The binder covered a surface of a Fundidesulfovibrio response regulator formed by helices and neighbouring loops, where aromatic and aliphatic side chains lie among acidic ones. The target sequence may represent a single domain of that protein. All structures and outcomes described here were predicted by a model, and none was measured in an experiment.

Target sequence: MNILIVENDIVTGCQLAEILRSRGHEAVMVEELYCLEEIKARGSVDMVITDIFLNDVSGLQIVLDVKEFDPGIKVVAMSGGGPALVFDYLDYAREFGADAVVRKPLDEAGIAKLLEQFPCVDARDVSLVPRTPVGHS

Starting sequence of the 66-residue minibinder: NAPLERFRRFKREQPKSPRELREEFERFVRELLAAAADASPEVQKQAYDLIEVLRRYVERRMRRLQ

Computed backbone of the complex, before any changes:
Amino acid sequence: MNILIVENDIVTGCQLAEILRSRGHEAVMVEELYCLEEIKARGSVDMVITDIFLNDVSGLQIVLDVKEFDPGIKVVAMSGGGPALVFDYLDYAREFGADAVVRKPLDEAGIAKLLEQFPCVDARDVSLVPRTPVGHS
Amino acid sequence: NAPLERFRRFKREQPKSPRELREEFERFVRELLAAAADASPEVQKQAYDLIEVLRRYVERRMRRLQ
């Protein structure tokens, strides 16, 4: 997949990008103000992973903007926390159109579980060679 | 949970006119500010951020209803 990462913390963003690259994806960090411009310039973005709490825009705005631009782009919202009793920002992210929500910190296992929700790579027609030969119940 | 429930209802019912859409947005704003009224300044800022995101969404939807 071609993945954009919107994250203020450069260390966190680079760690996420490296884990995604180690799993065979193209992953780059993008600045929050240029997310849509980068999507348009690339023309082939499959997923955006955004933190909810950014410096200049809300990550919730990124969710809305990306899904409005191309509903086929998968959007993942991540958060380090928030008041669950008053405002559950991950619930709002889902309602704004996020395809998945996750709590930070993300490690390799958490990213692997996230990516299992989006098996879009090589999801080709199985008429030639099925993924499982036969008899899968 | 009243503001989140109103947003879910807003999505489910999908107001069909600019007037209905504006009225639902105003109710959402009122409920969100009420829920944040005695909260910390950080939570209040987060409430304003939610309102701004939804305002832009509603404005885009109103243009489509024209």
């Amino acid at each position: 997949m071609n993945i954009l990462i919107v994250e203020n913390d450069i260390v966190t963003g680079c760690q996420l990008a490296e884990i995604l690259r180690s799993r065979g994806h193209e992953a780059v960090m993008v600045e929050e103000l240029y997310c849509l411009e980068e999507i348009k310039a690339r023309g082939s973005v499959d997923m955006v992973i955004t933190d909810i709490f950014l410096n200049d825009v809300s990550g919730l705005q990124i969710v809305l903007d990306v899904k409005e631009f191309d509903p086929g782009i998968k959007v993942v919202a991540m958060s380090g926390g928030g008041p669950a009793l008053v405002f559950d920002y991950l619930d709002y992210a889902r309602e704004f159109g996020a395809d998945a929500v996750v709590r930070k910190p993300l490690d390799e296992a958490g990213i692997a579980k996230l990516l299992e929700q989006f098996p879009c790579v090589d999801a080709r027609d199985v008429s030639l060679v099925p993924r499982t030969p036969v008899g899968h119940s | 949970n009243a503001p989140l429930e109103r947003f879910r209802r807003f999505k489910r019912e999908q107001p069909k006119s600019p007037r209905e859409l504006r009225e639902e947005f105003e109710r959402f704003v009122r409920e969100l500010l009420a829920a944040a009224a005695d909260a910390s300044p950080e939570v209040q800022k987060q409430a304003y951020d939610l309102i701004e995101v939804l305002r832009r969404y509603v404005e885009r939807r109103m243009r489509r209803l024209q």

The starting design could not be placed on the target with confidence. Each candidate was made by mutating the best design so far and was then compared with it.

The model indicated that Leu50→Ala, in the binder's third helix, weakened the interface. Alanine removes most of leucine's hydrophobic surface, but neither design had a reliable pose, so no particular contact could be blamed. The starting design was kept.

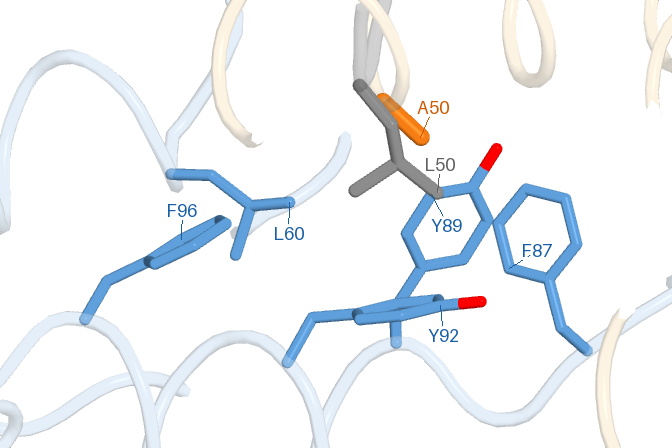
Leu50→Ala near target Leu60, Phe87, Tyr89, Tyr92 and Phe96, with the old side chain gray, the new one orange and target residues blue, as in all close-ups. Only one of the repeated predictions is pictured each time, with dashes for its possible hydrogen bonds; the text counts only contacts that most of the models share.

Judged against the starting design, Val43→Ile, Leu50→Gln and Arg64→Asn together conferred diminished predicted binding. These third-helix mutations enlarged a hydrophobic side chain, made another polar and removed a positive charge. The pose remained uncertain, their effects could not be separated, and all were discarded.

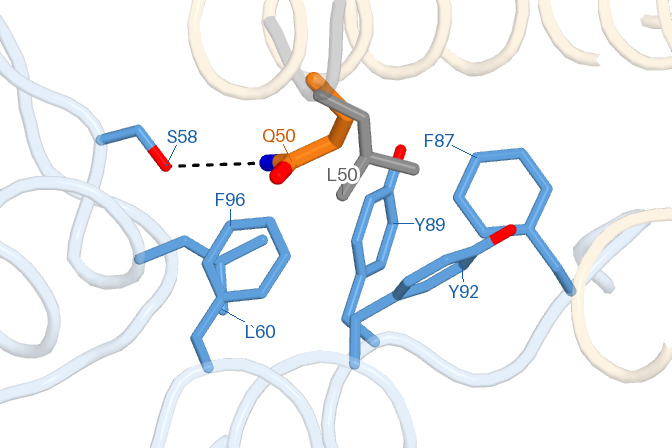
Leu50→Gln with target Ser58, Leu60, Phe87, Tyr89, Tyr92 and Phe96.

The pair Asn1→Asp and Phe28→Met was predicted to be beneficial for binding, and both were carried forward. A credible pose now emerged. The binder's N-terminal Asp1 lay near the like-charged target Asp88, while Met28, in its second helix, made no lasting contact with the target. Neither observation explained the gain or showed which mutation produced it.

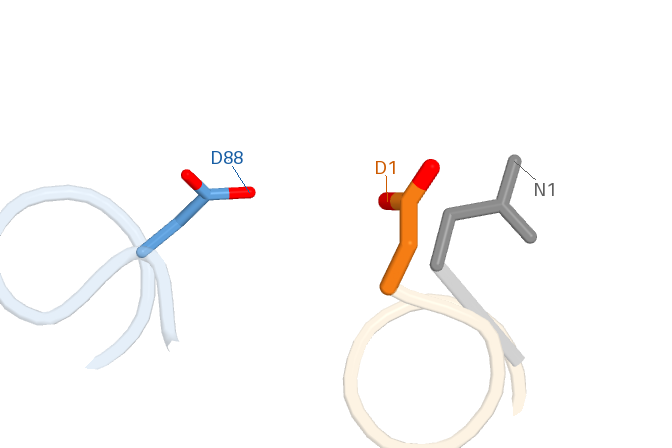
Asn1→Asp beside target Asp88.

The predicted effect of Gln46→His was stronger binding, and it was retained. From the third helix, glutamine had hydrogen-bonded to the backbone of target Ala84 and Val86 and rested against Leu85, Phe87 and Tyr89. Histidine instead met target Phe53, Pro83 and Tyr89, keeping a backbone hydrogen bond to Tyr89. Binder Phe7, Val43 and Leu50 also gained contacts with target Tyr92, Pro83 and Phe96, respectively. The ring may have suited its aromatic neighbours and let the helices settle better.

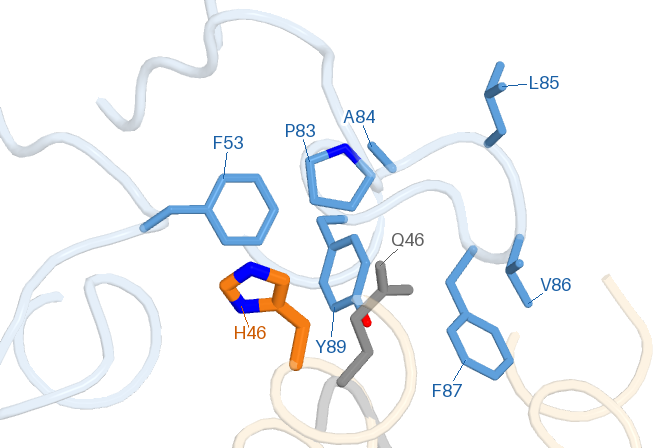
Gln46→His with target Phe53, Pro83, Ala84, Leu85, Val86, Phe87 and Tyr89.

According to the model, Phe7→Ile, in the first helix, left the interface about as strong as before. Both side chains lay against target Tyr92, Glu95 and Phe96, suggesting that hydrophobic bulk was enough without an aromatic ring. Binder Asp1 gained contact with target Tyr92 but lost a hydrogen bond to the Asp88 backbone. Phe7 was kept.

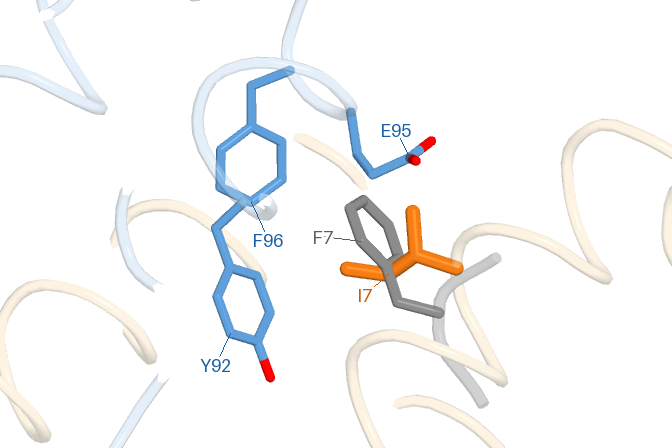
Phe7→Ile against target Tyr92, Glu95 and Phe96.

Compared with the best design so far, Leu50→Phe conferred greatly diminished predicted binding and was rejected. Leucine had nestled among target Tyr89, Tyr92 and Phe96, whereas the phenylalanine candidate had no dependable pose. A larger, rigid ring probably could not fit within this aromatic cluster.

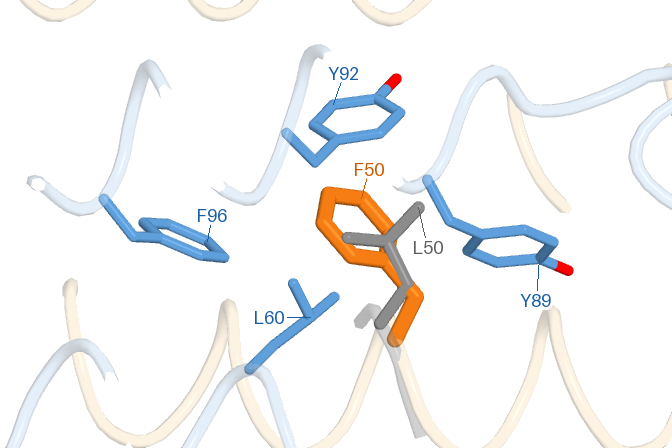
Leu50→Phe with target Leu60, Tyr89, Tyr92 and Phe96.

Val53→Ile was expected to be very detrimental to binding, and valine stayed. In the third helix it had fitted against target Leu60, Gln61 and Phe96, but with isoleucine the model no longer placed the binder confidently. Such a response to one added carbon suggested a site with little spare room.

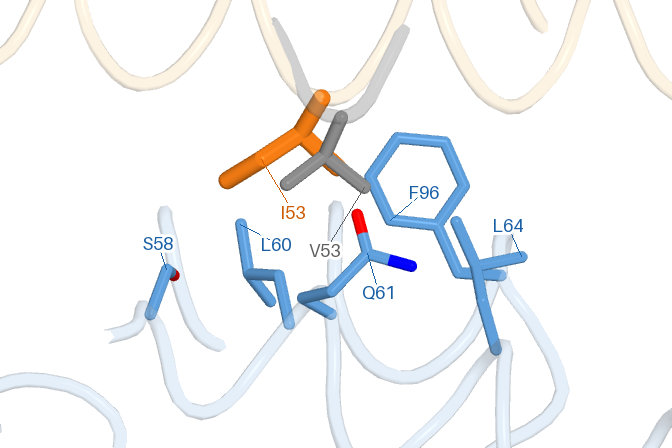
Val53→Ile with target Ser58, Leu60, Gln61, Leu64 and Phe96.

Combining Leu4→Tyr and Leu32→Val resulted in weaker predicted binding, and the pair was set aside. In the first helix, tyrosine kept leucine's contacts with target Asp91 and Tyr92 and added a hydrogen bond to Glu95. In the second, valine still touched target Phe87. However, binder Asp1 lost its hydrogen bonds to target Asp88 and Tyr92, and binder Arg8 lost its salt bridge to target Asp91. These losses may have outweighed the new bond, although this candidate alone could not assign them to either mutation.

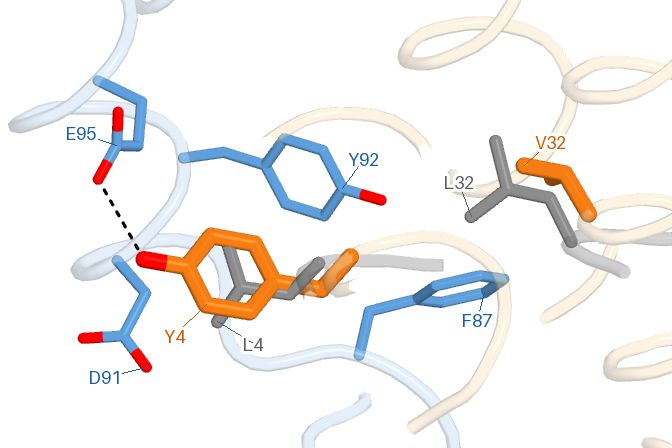
Leu4→Tyr and Leu32→Val with target Phe87, Asp91, Tyr92 and Glu95.

The model indicated that Leu4→Gln with Leu54→Phe greatly weakened the interface, and neither was kept. Binder Leu4 had covered target Asp91 and Tyr92, and Leu54, in the third helix, had leaned on target Phe96. The candidate had no trustworthy pose. Lost hydrophobic surface at the first site, crowding at the second, or both could have been responsible.

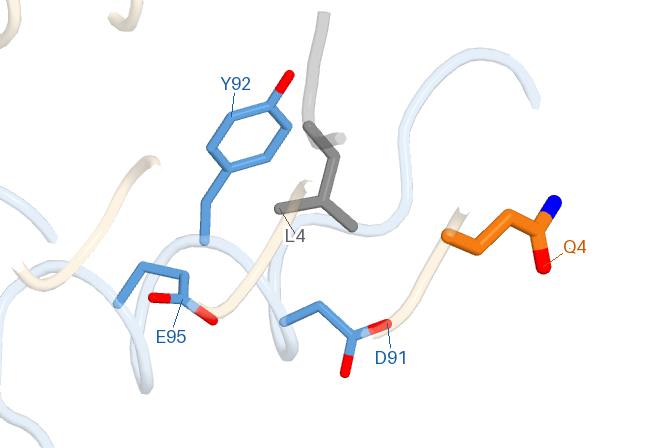
Leu4→Gln, laid onto the earlier design's pose, with target Asp91, Tyr92 and Glu95.

Judged against the best design so far, Tyr57→Met conferred diminished predicted binding and was dropped. Both side chains reached target Leu64 and Phe96 from the third helix, though binder Val43 lost touch with target Pro83. A flexible methionine may have covered this hydrophobic patch less well than a broad ring.

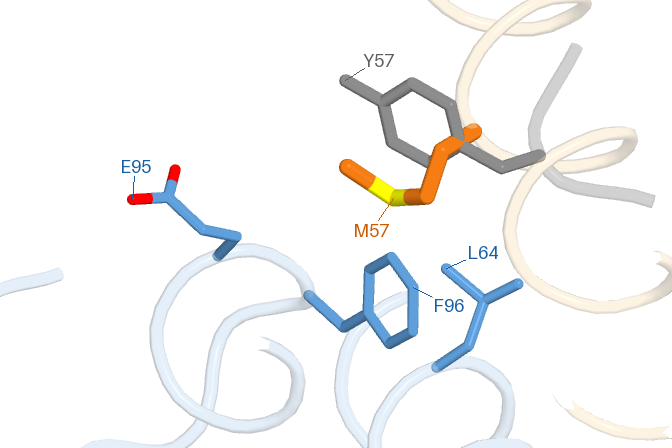
Tyr57→Met with target Leu64, Glu95 and Phe96.

Arg56→Ser, also in the third helix, was predicted to be beneficial for binding and was carried forward. Arginine had both lain against target Gln61 and hydrogen-bonded to it, while serine kept only the hydrogen bond. A short side chain may have made that bond at less cost in lost flexibility. Binder Val43 again parted from target Pro83, so that contact seemed a poor guide to the outcome.

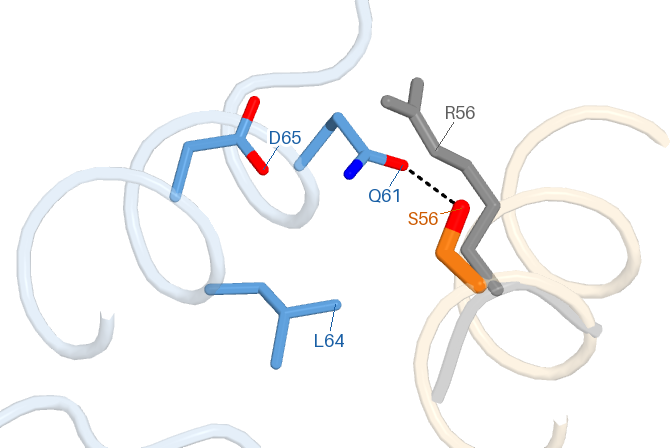
Arg56→Ser with target Gln61, Leu64 and Asp65.

The computed effect of Leu33→Glu was binding neither appreciably stronger nor weaker. Neither side chain engaged the target consistently from this second-helix position, which may explain why a charge was tolerated, although binder Ala36 lost contact with target Phe87. Leu33 was kept.

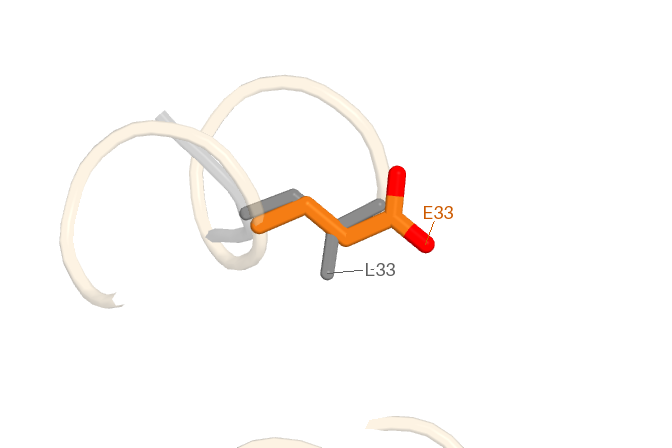
Leu33→Glu, with no target residue near enough to be drawn.

In the model, Ala36→Lys, Glu52→Asp and Tyr57→Met together weakened the interface severely, and all were rejected. Lysine still met target Phe87, placing a long, charged side chain by a hydrophobic ring. Aspartate, like glutamate, only grazed target Gln61. Methionine held target Phe96 but lost Leu64, and binder Val43 left target Val86. Tyr57→Met had already been unfavourable alone, but the shares of this larger loss were unresolved.

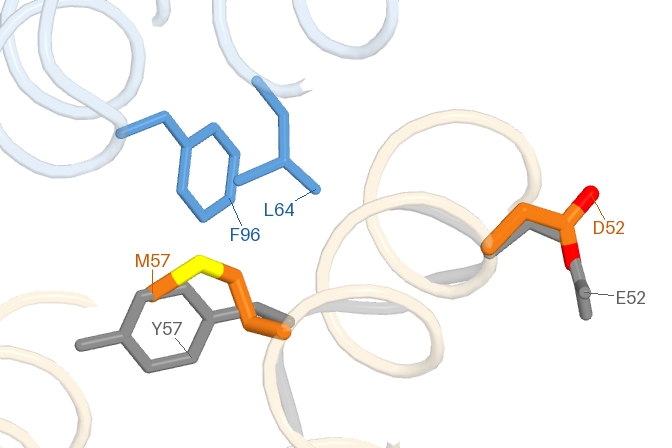
Tyr57→Met and Glu52→Asp with target Leu64 and Phe96.

Relative to the best design so far, Leu4→Tyr with His46→Leu conferred much poorer predicted binding, and both were discarded. Tyrosine stayed against target Asp91 and Tyr92, but the backbone hydrogen bond to Tyr92 disappeared. Leu46 preserved histidine's contacts with target Phe53 and Tyr89 and added Pro83 and a backbone hydrogen bond to Tyr89. Target Phe87 gained binder Val43 but lost Ala35 and Ala36, and binder Arg8 no longer lay against target Glu95. The binder may have shifted, with neither mutation isolated as the cause.

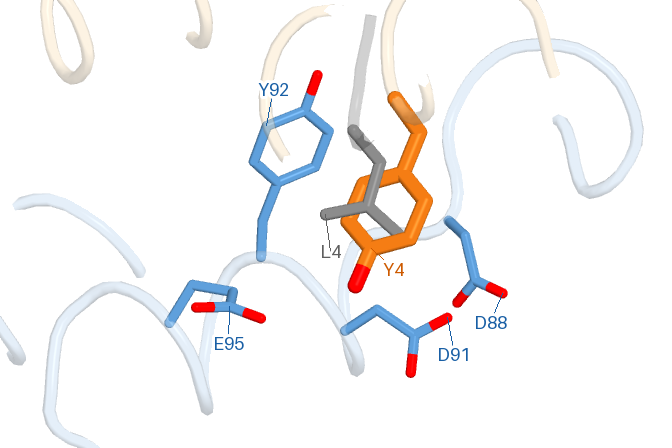
Leu4→Tyr with target Asp88, Asp91, Tyr92 and Glu95.

Leu50→Val was expected to be detrimental to binding, so leucine remained. Valine reached target Tyr92 but no longer Tyr89 or Phe96. Binder Phe7 also lost target Tyr92, and binder Tyr57 lost target Phe96. New contacts from binder Val43, Asp49 and Val53 apparently did not compensate. Alongside the alanine and phenylalanine results, this suggested that the aromatic cluster called for leucine's size and shape.

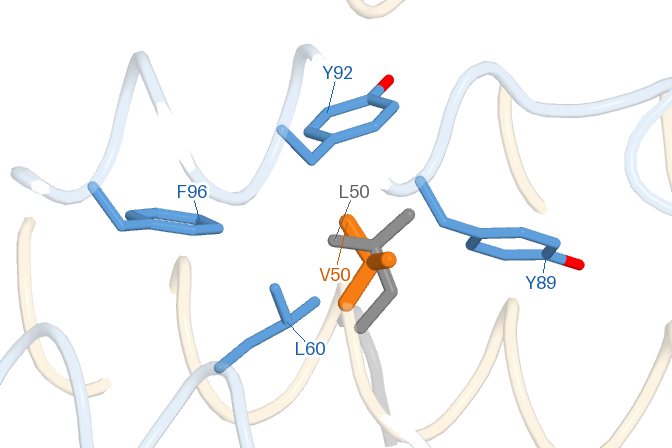
Leu50→Val with target Leu60, Tyr89, Tyr92 and Phe96.

The effect of Leu4→Phe with Arg60→Lys was much weaker predicted binding, and neither was adopted. Phenylalanine kept leucine's contacts and also reached target Glu95. Lysine, late in the third helix, preserved arginine's salt bridges to target Asp65 and Glu68 but lost its contact with Leu64. Arginine's longer reach and flat end may suit that site, but these modest differences did not explain so large a decline.

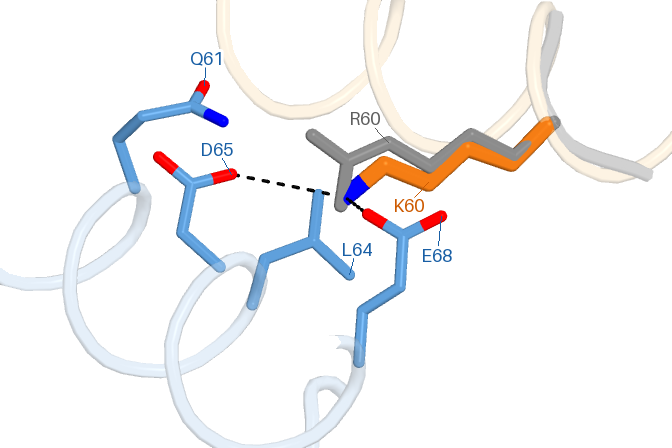
Arg60→Lys with target Gln61, Leu64, Asp65 and Glu68.

The model indicated that Leu32→Val on its own strengthened the interface, and it was retained. Valine kept the contact with target Phe87, which binder Pro3 now also touched, and binder Arg60 gained a hydrogen bond to the backbone of target Leu64. The smaller side chain may have let the binder close around Phe87. This pointed to Leu4→Tyr as the liability in their earlier pairing, although that candidate had also lacked Ser56.

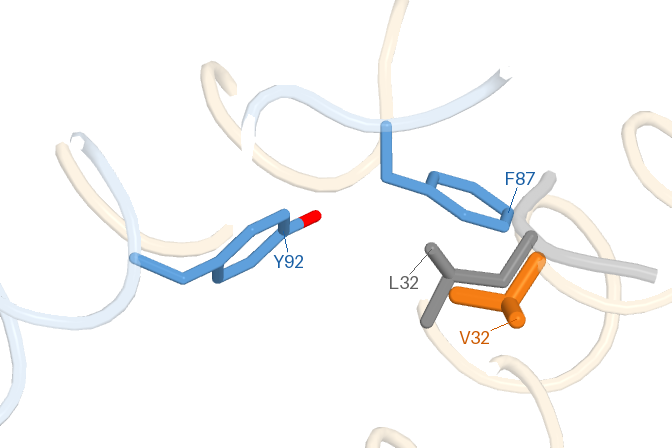
Leu32→Val with target Phe87 and Tyr92.

Judged against the best design so far, Phe10→Met, Glu23→Arg and Tyr48→Arg together conferred improved predicted binding, and all were kept. These positions, one in each helix, had no persistent target contact before or after. Binder Asp1 gained contact with target Asp88, while binder Lys11 stopped resting against target Glu95 and binder Arg60 lost its backbone hydrogen bond to target Leu64. The contacts did not explain the gain. Added positive charge might have complemented the acidic target, but no mutation was tested alone.

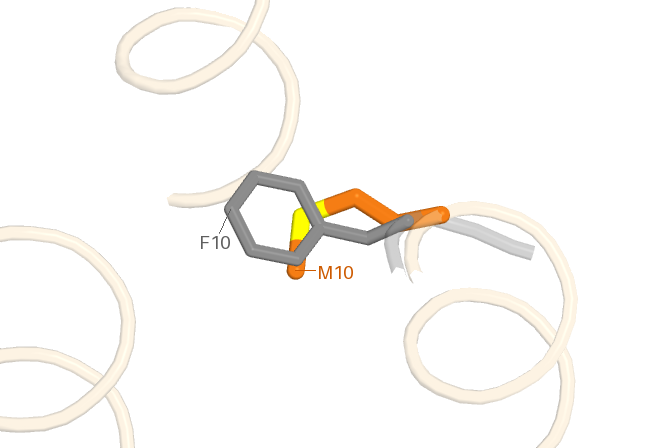
Phe10→Met, with no target residue near enough to be drawn.

That candidate was the best overall, with a confidently modelled interface and far better predicted binding than the start. It carried Asn1→Asp, Phe10→Met, Glu23→Arg, Phe28→Met, Leu32→Val, Gln46→His, Tyr48→Arg and Arg56→Ser.

Final sequence: DAPLERFRRMKREQPKSPRELRREFERMVREVLAAAADASPEVQKHARDLIEVLRSYVERRMRRLQ

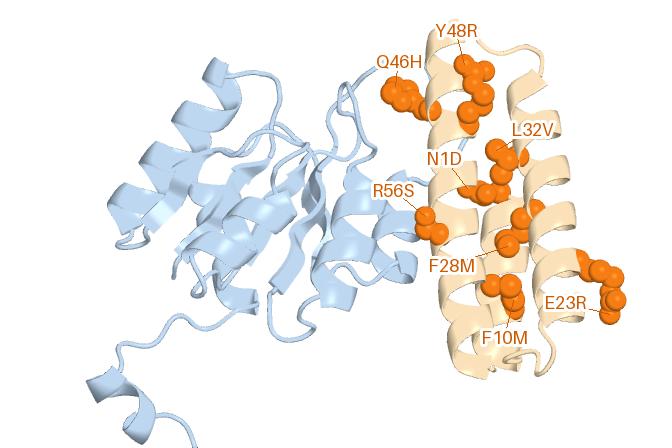
The final complex, with the target pale blue, the binder pale orange and side chains that differ from the start as orange spheres.

For this target, the predictions favoured a closely fitted hydrophobic core. Binder Leu50 lay among target Phe87, Tyr89, Tyr92 and Phe96, with binder Val53, Leu54 and Tyr57 extending the cover across target Phe96, Leu60 and Leu64. Compact side chains at binder Pro3, Val32, Ala35, Ala36 and Ala47 surrounded target Phe87. Histidine was preferred to glutamine at binder position 46, by target Phe53, and position 7 accepted either phenylalanine or isoleucine.

Around that core, the favoured design placed basic side chains opposite acids, with binder Arg8 meeting target Asp91 and Glu95, binder Lys11 meeting Glu95, and binder Arg60 meeting target Asp65 and Glu68. A short hydrogen-bonding serine at binder position 56 suited target Gln61, and binder Asp1 bonded to target Tyr92 and the Asp88 backbone despite the nearby like charge.

The predictions argued against shrinking or enlarging binder Leu50, enlarging Val53, or exchanging Tyr57 for methionine. They also favoured keeping binder Leu4 against target Asp91 and Tyr92, since every candidate that replaced it fared worse, though always alongside another mutation. Additional contacts alone were no assurance of stronger predicted binding.